A proline near the start of a helix, flanked by a valine and a tyrosine, marks the site on this target, a thioredoxin domain-containing protein from Bacillaceae. The binder is a helical miniprotein of 80 residues. Every structure and every change in binding described here is computed, and none is measured.

Target sequence: MKEISQDEIFLILNKNHTGLIYLYTPLCGTCQTASKILSVLEELLHVPIAQANLNYAPDLAINLSIESVPCLLIVIDGQIIEKLYAFHSVPYLYEKLNQWFDTKKVR

Starting binder: MSAEEIRRRIEELAAKGRFDVESPEVKELLRAMARYAFETGDNEKYEELVELVRRHARDEEEFKDVLLEIEYEVLEEMLQ

Structure prediction before any mutation:
């Protein structure tokens, strides 16, 4: 997964881009497992997932109302349509992303 | 495997006592469940099967950890 900055995330939103943004912190125990799952999903679905360390993005947590990490943002045309916090069911996560990937693959 | 075949297998194993999730037999059952979920997208049925296994597990936290690892392993196999 490609590391991006807070400014790059706001650019995605302001420029009405579509993408997947994974938010983590280094001291988050469950974030390592989430990262492994997302890396396989990125490769399997051919959908780039960007990642950002929330410790270096203090404005992001406030402005986007991020409740916890790990968190996956699903962004469609600059809009956060979903914030996923539940990384405890891999088949659920796969189905959720596959639905959006299939819808957005043409683009 | 169909969801009915998986359920029957869970009940057969449960008749022998509470599950040791480290046993190869239970792990193969969990893999079959995960493959069912990935292949069909029927996560509602998958969650029902997971709950049925959870009720028979000796240790709920161990079950959660083992299930997550198996789900990851099956997902990773799909790259092949």

That proline is the target's P91. At the start, binder residues A37 and F38 on helix 2, N43 and Y46 on helix 3, and E71 on helix 4 surround it. Helix 4 also runs along the target's I37, V40 and L44. Each variant makes one replacement in the binder and is compared with the baseline, the best design so far.

## Variant 1: G41→R

Binder G41, in the loop after helix 2, only grazes the target's E95. What happens when it gains a long, positively charged side chain?

Result: Predicted affinity is higher, and G41→R enters the baseline. The arginine lies against target Y94, E95 and N98, hydrogen-bonds to N98 and forms a salt bridge with D102. Reaching this acidic patch probably outweighs the contacts that binder N43 loses with target P91 and Y92.

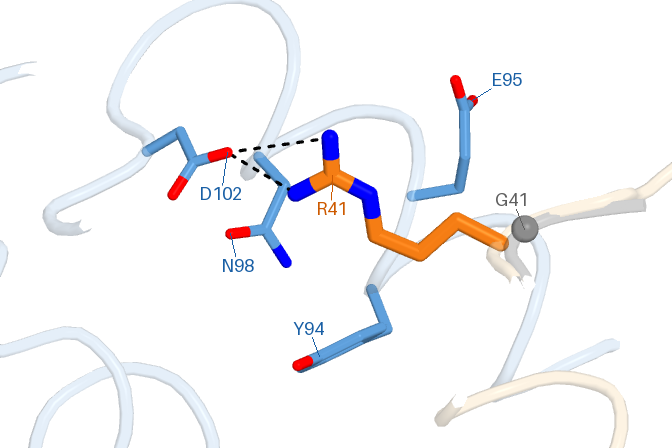
G41→R beside target Y94, E95, N98 and D102, with the old residue gray, the new side chain orange and the target's residues blue. In every panel, a dashed line is a polar contact in that particular model; the text goes by what most predictions agree on, which may be fewer bonds.

## Variant 2: L68→S

On helix 4, binder L68 rests against the target's H88. How does a small, polar serine compare?

Result: The replacement is predicted to be harmful, so leucine stays. Serine makes no lasting contact with the target, which suggests that this position needs more nonpolar bulk.

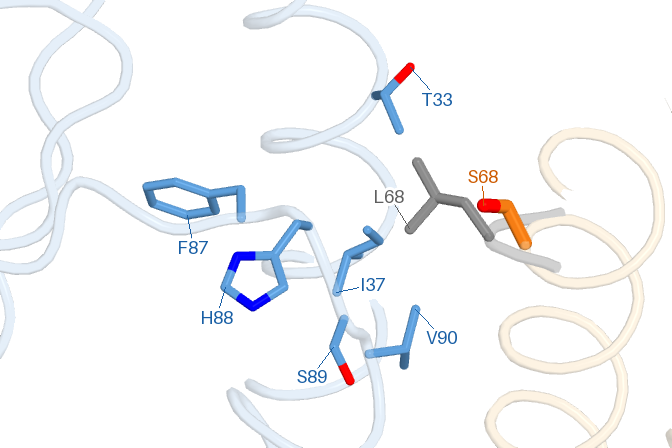
L68→S with target T33, I37, H88 and V90.

## Variant 3: F38→V

The ring of binder F38, on helix 2, covers target V90, P91 and Y94. What does valine, smaller but still hydrophobic, do here?

Result: Predicted affinity is far lower, and the baseline keeps F38. Valine touches only Y94, and is probably too short to cover the nonpolar surface of V90 and P91.

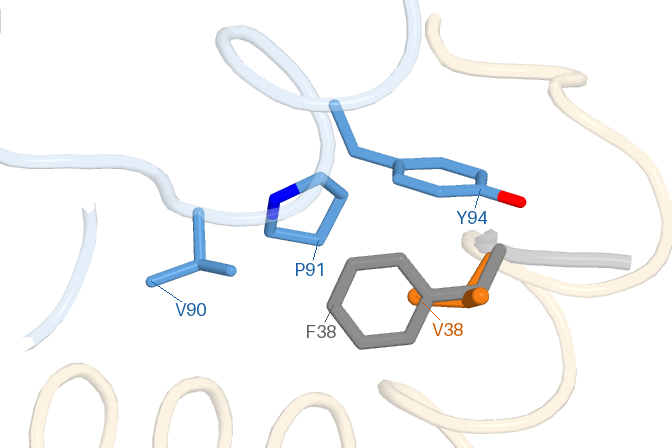
F38→V with target V90, P91 and Y94.

## Variant 4: L68→I

Isoleucine matches leucine in size but branches closer to the backbone. Does that matter at binder L68, which leans on target H88?

Result: L68→I is predicted to be helpful and is carried forward. The binder shifts on the target, and I68 meets target I37 instead of H88. Binder N43 gains contact with target P91 and a hydrogen bond to E95, and binder Y46 reaches S89. Meanwhile, binder R41 leaves target Y94 and N98, and binder Y72 leaves K36. The hydrophobic pairing of isoleucines may explain the gain, but its effect cannot be separated from the wider shift.

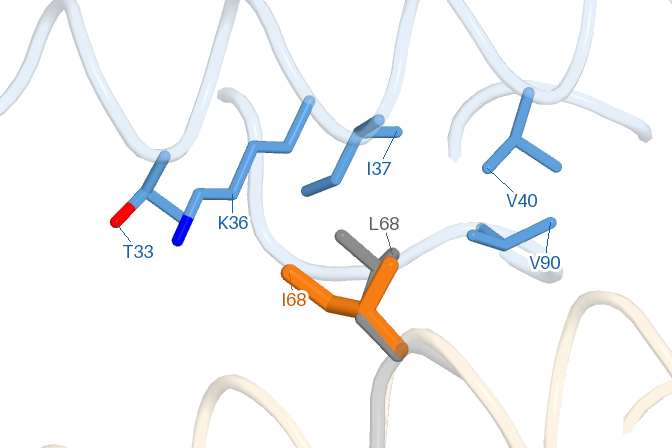
L68→I, with the old binder laid onto the new pose, near target T33, K36, I37, V40 and V90.

## Variant 5: Y72→R

Binder Y72, on helix 4, now touches target V40, E43 and L44 and hydrogen-bonds to E43. What follows from trading its ring for a positive charge?

Result: Predicted affinity is higher, and R72 joins R41 and I68 in the baseline. Arginine gives up target L44, keeps V40 and forms a salt bridge with E43. It seems suited to this border, with a hydrocarbon stem for the valine and a charged tip for the glutamate.

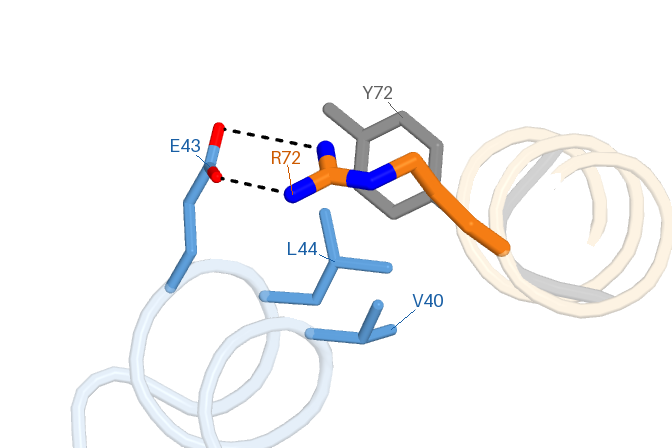
Y72→R with target V40, E43 and L44.

## Variant 6: A37→L

The methyl group of binder A37, on helix 2, sits against target P91. How does the larger leucine fare?

Result: The model predicts it to be very harmful, so alanine remains. Leucine still touches P91, but binder F38 loses target V90 and Y94, and binder N43 loses its hydrogen bond to Y92. The extra bulk probably disturbs the fit around the proline, and new contacts from helix 4 to target S89 and Y94 do not compensate.

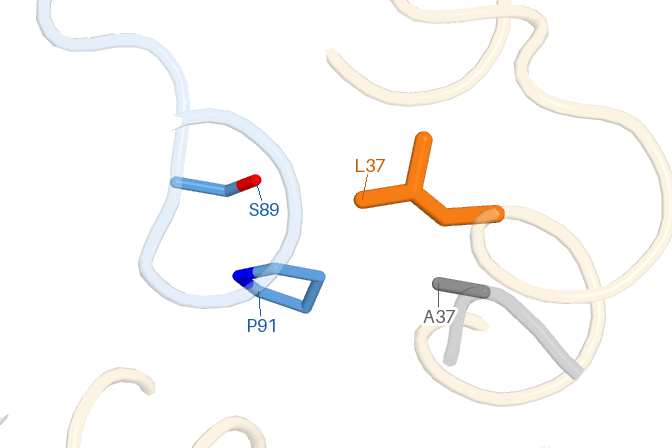
A37→L with target S89 and P91.

## Variant 7: N43→D

On helix 3, binder N43 touches target P91 and Y92 and hydrogen-bonds to the backbone of Y92. What if its amide becomes a carboxylate?

Result: Predicted affinity is about the same, and the baseline keeps N43. Aspartate stays against Y92 but hydrogen-bonds to target H88 instead. Either the new bond offsets the old one, or neither contributes much.

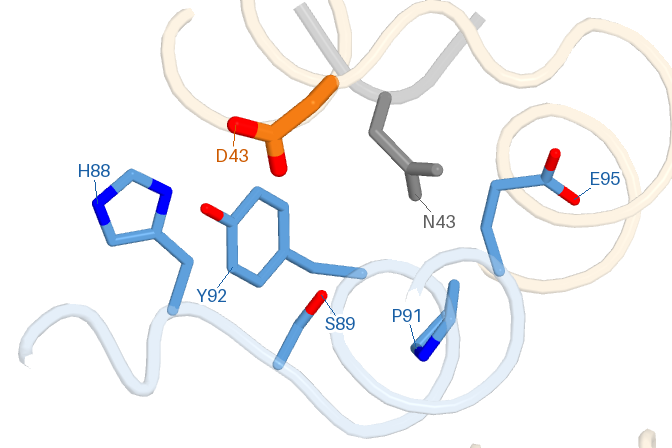
N43→D with target H88, S89, P91, Y92 and E95.

## Variant 8: Y46→W

Binder Y46, also on helix 3, lies against target P91. What does a larger aromatic side chain bring?

Result: Predicted affinity is much lower, and tyrosine is retained. Tryptophan touches target S89 in place of P91. Binder E47 gains a hydrogen bond to target H88, but binder F38 loses V106 and binder N43 loses its bond to Y92. The double ring may be too broad for the space beside the proline.

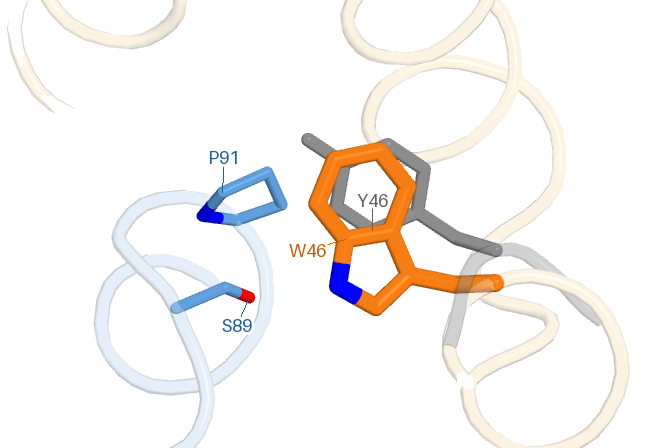
Y46→W with target S89 and P91.

## Variant 9: E71→Y

Binder E71, on helix 4, touches target V90 and P91 and hydrogen-bonds to the backbone of V90. How does tyrosine compare in this partly nonpolar spot?

Result: E71→Y is predicted to be strongly harmful and is dropped. The ring contacts target S89, V90 and P91, but the hydrogen bond disappears. Binder Y46 also leaves P91, and binder N43 loses its bond to Y92. The V90 backbone probably needs the acceptor that glutamate supplies.

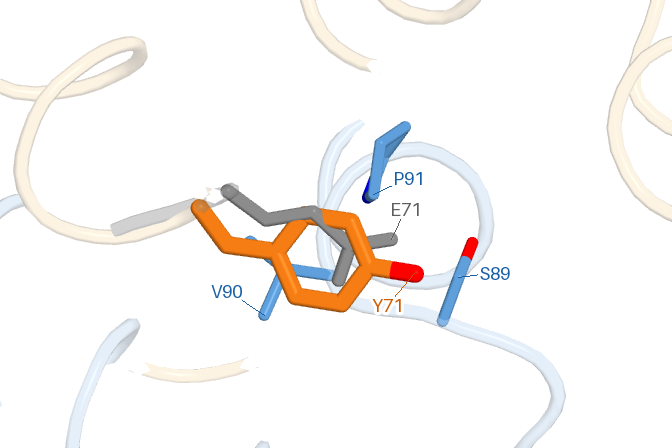
E71→Y with target S89, V90 and P91.

## Variant 10: L79→W

Near the end of helix 4, binder L79 touches target L44, K104 and K105. What happens with tryptophan's broader surface?

Result: Predicted affinity is lower, so L79 stays. Tryptophan keeps the target's lysines and adds L45, Y94 and T103, but leaves L44. Leucine may simply fit more snugly, though the contacts alone do not explain the decline.

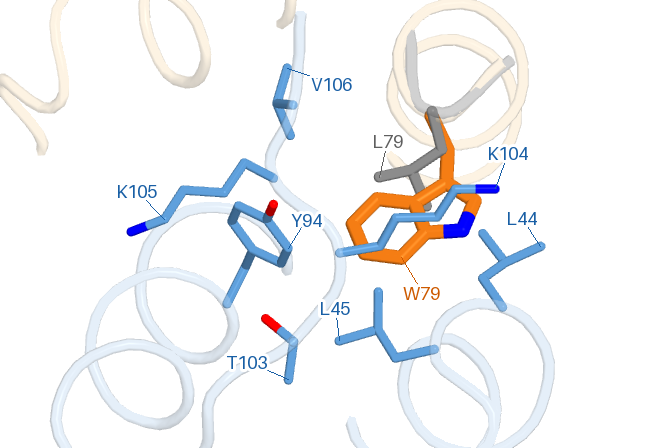
L79→W with target L44, L45, Y94, T103, K104 and K105.

## Variant 11: E76→P

Binder E76 brushes target L44 from helix 4. What is the effect of placing proline here?

Result: Proline is predicted to be harmful and is not kept. It still touches L44, but binder L79 moves from target L44 to Y94, and binder F38 loses V90. Proline cannot donate a backbone hydrogen bond, so it probably distorts the helix.

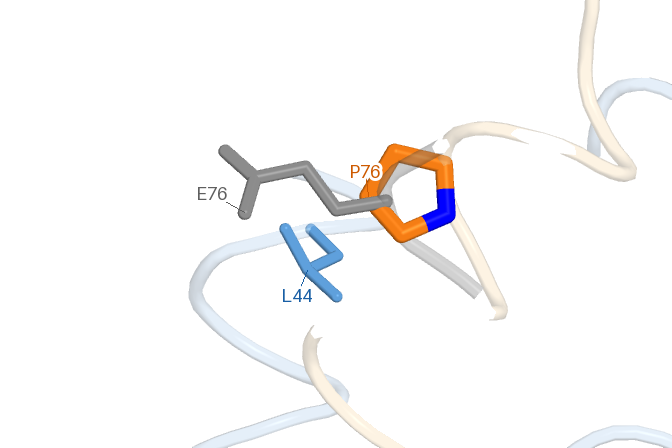
E76→P with target L44.

## Variant 12: E76→K

Lysine reverses the charge of binder E76, the neighbor of target L44. Does the sign matter?

Result: The replacement is predicted to be harmless, with no gain, and E76 remains. Lysine touches L44 as glutamate does. Both have hydrocarbon stems and suit a helix, which appears to matter more here than charge.

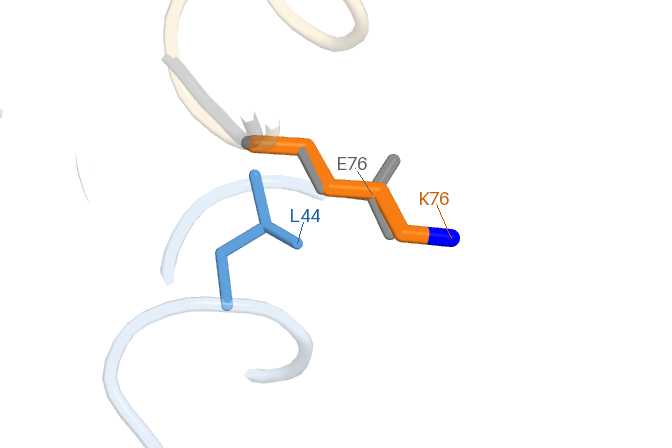
E76→K with target L44.

## Variant 13: M78→Q

Binder M78, on helix 4, touches target V106, and its backbone hydrogen-bonds to the backbone of R107. How does the more polar glutamine do?

Result: Predicted affinity is essentially unchanged, and methionine stays. Glutamine keeps the V106 contact without the bond to R107, suggesting that neither that bond nor a fully nonpolar side chain is essential.

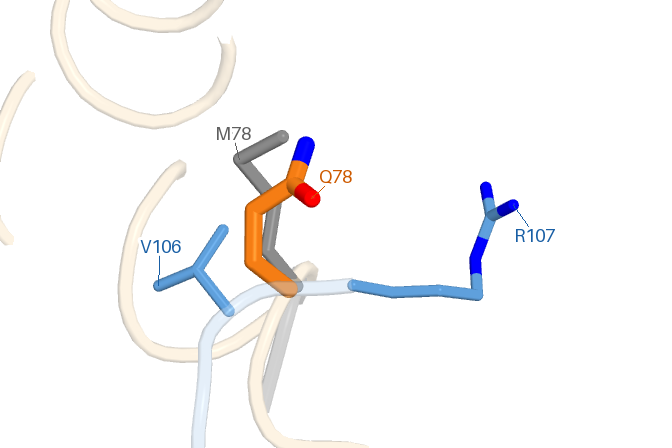
M78→Q with target V106 and R107.

## Variant 14: N43→V

Binder N43 contacts target P91 and Y92 and bonds to the Y92 backbone. What about valine, whose side chain cannot form hydrogen bonds?

Result: N43→V is predicted to be harmless but no improvement, so the baseline stands. Valine touches target Y92 and E95, while binder F38 loses V90. Together with the aspartate variant, this suggests that the bond to Y92 is dispensable.

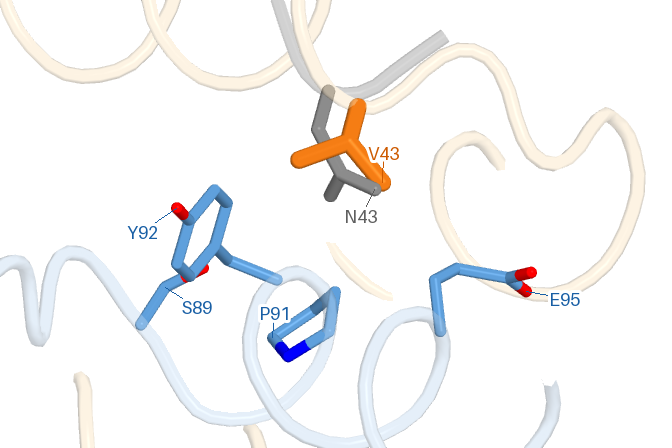
N43→V with target S89, P91, Y92 and E95.

## Variant 15: F38→I

In the current baseline, binder F38 spans target V90, P91, Y94 and V106. How does isoleucine, a carbon longer than valine, perform?

Result: Predicted affinity is lower, and F38 is retained. Isoleucine reaches P91 and V106 but misses V90 and Y94. Binder A37 and Y46 both lose target P91, while binder E47 and L79 gain contacts with H88 and Y94, respectively. As with valine, branching near the backbone may fit poorly here.

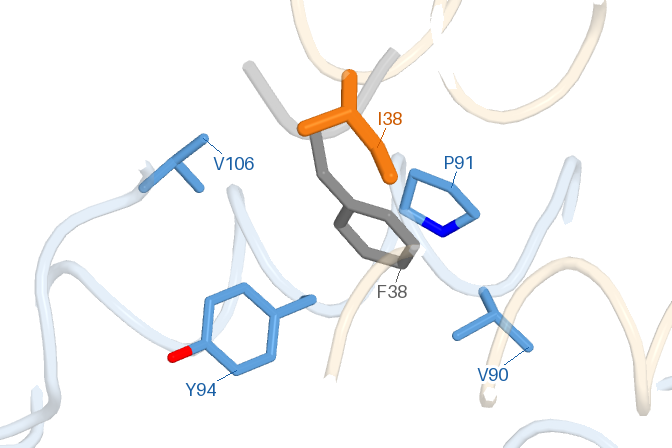
F38→I with target V90, P91, Y94 and V106.

## Variant 16: E71→L

Leucine is near glutamate in size but nonpolar. What happens when it replaces binder E71, which touches target V90 and P91 and bonds to the V90 backbone?

Result: Predicted affinity is far lower, so glutamate stays. Leucine touches V90 and P91 without the hydrogen bond, and binder F38, N43 and I68 each lose contacts. Tyrosine and leucine differ greatly in shape, yet both forfeit the V90 bond, making its loss the likeliest shared cause.

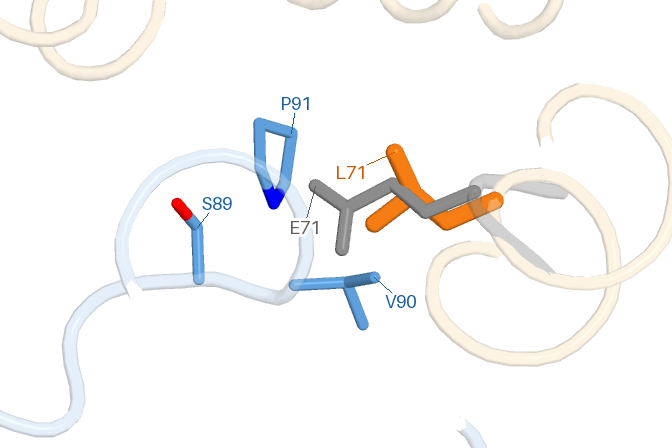
E71→L with target S89, V90 and P91.

## Variant 17: F38→L

Leucine branches farther from the backbone than isoleucine. How does it compare with binder F38 against target V90, P91, Y94 and V106?

Result: The change is predicted to be harmless, without any advantage, and F38 remains. Leucine misses V90 but keeps P91, Y94 and V106, while binder L79 shifts from target L44 to Y94. Spanning both P91 and Y94, which neither valine nor isoleucine does, seems to matter more than aromaticity.

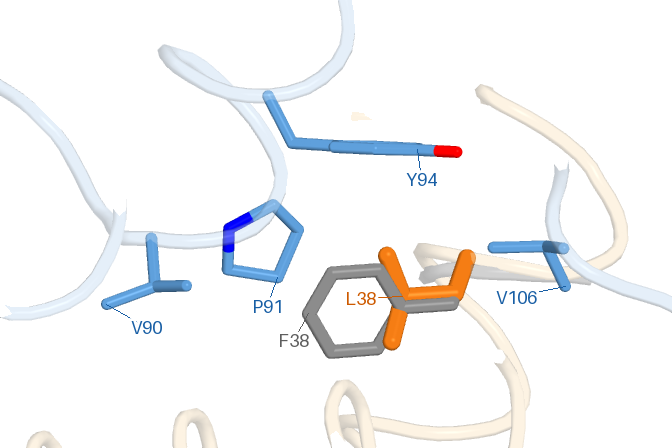
F38→L with target V90, P91, Y94 and V106.

## Variant 18: Y46→L

Binder Y46 sets its ring against target P91. Does leucine make a difference at this position?

Result: Y46→L is predicted to be harmful, so tyrosine stays. Leucine still touches P91, so the contacts give no clear reason. A flat ring may suit proline better, provided it is not as broad as tryptophan's.

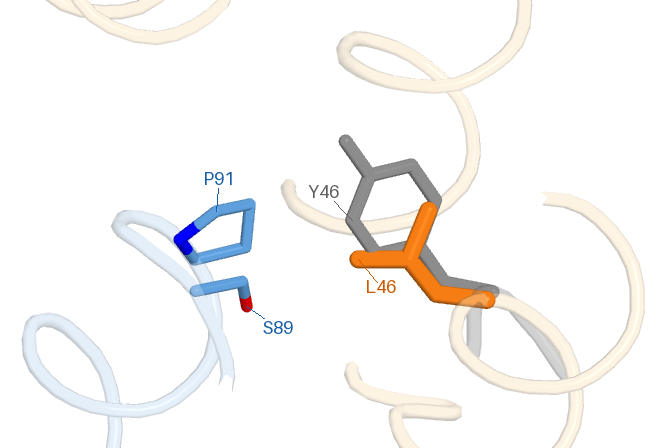
Y46→L with target S89 and P91.

## What the target wants

The best design carries G41→R + L68→I + Y72→R. Its predicted affinity is far higher than that of the starting binder, and its interface is modelled with confidence.

Final binder: MSAEEIRRRIEELAAKGRFDVESPEVKELLRAMARYAFETRDNEKYEELVELVRRHARDEEEFKDVLIEIEREVLEEMLQ

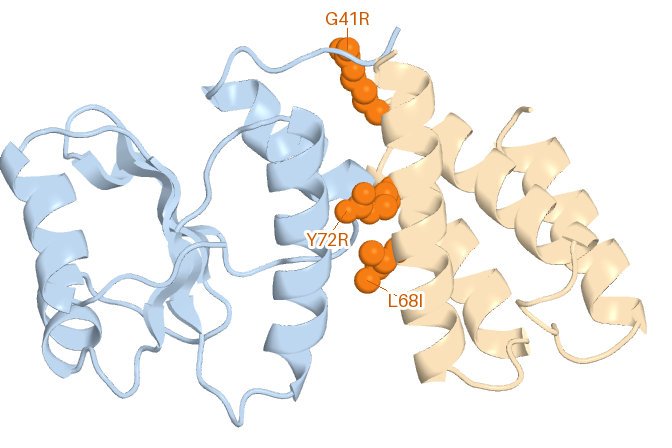
The whole final complex, with the target pale blue, the binder pale orange and the side chains that differ from the start as orange spheres.

The predictions favor a close fit around target V90 and P91. On the binder, that means a small alanine at 37, phenylalanine or leucine at 38, and tyrosine at 46. Binder position 71 calls for glutamate, which hydrogen-bonds to the target's V90 backbone.

Along helix 4, they favor isoleucine at binder 68 against target I37, arginine at 72 between target V40 and E43, and leucine at 79 against target L44. Arginine also beats glycine at binder 41, near target E95, although its salt bridge to D102 is absent from the final model. Binder positions 43, 76 and 78 allow some variety.

The predictions argue against extra bulk at binder 37, 46 and 79, leucine at 46, valine or isoleucine at 38, serine at 68 and proline at 76. They also argue against giving up the hydrogen bond at 71 for a larger or more hydrophobic side chain.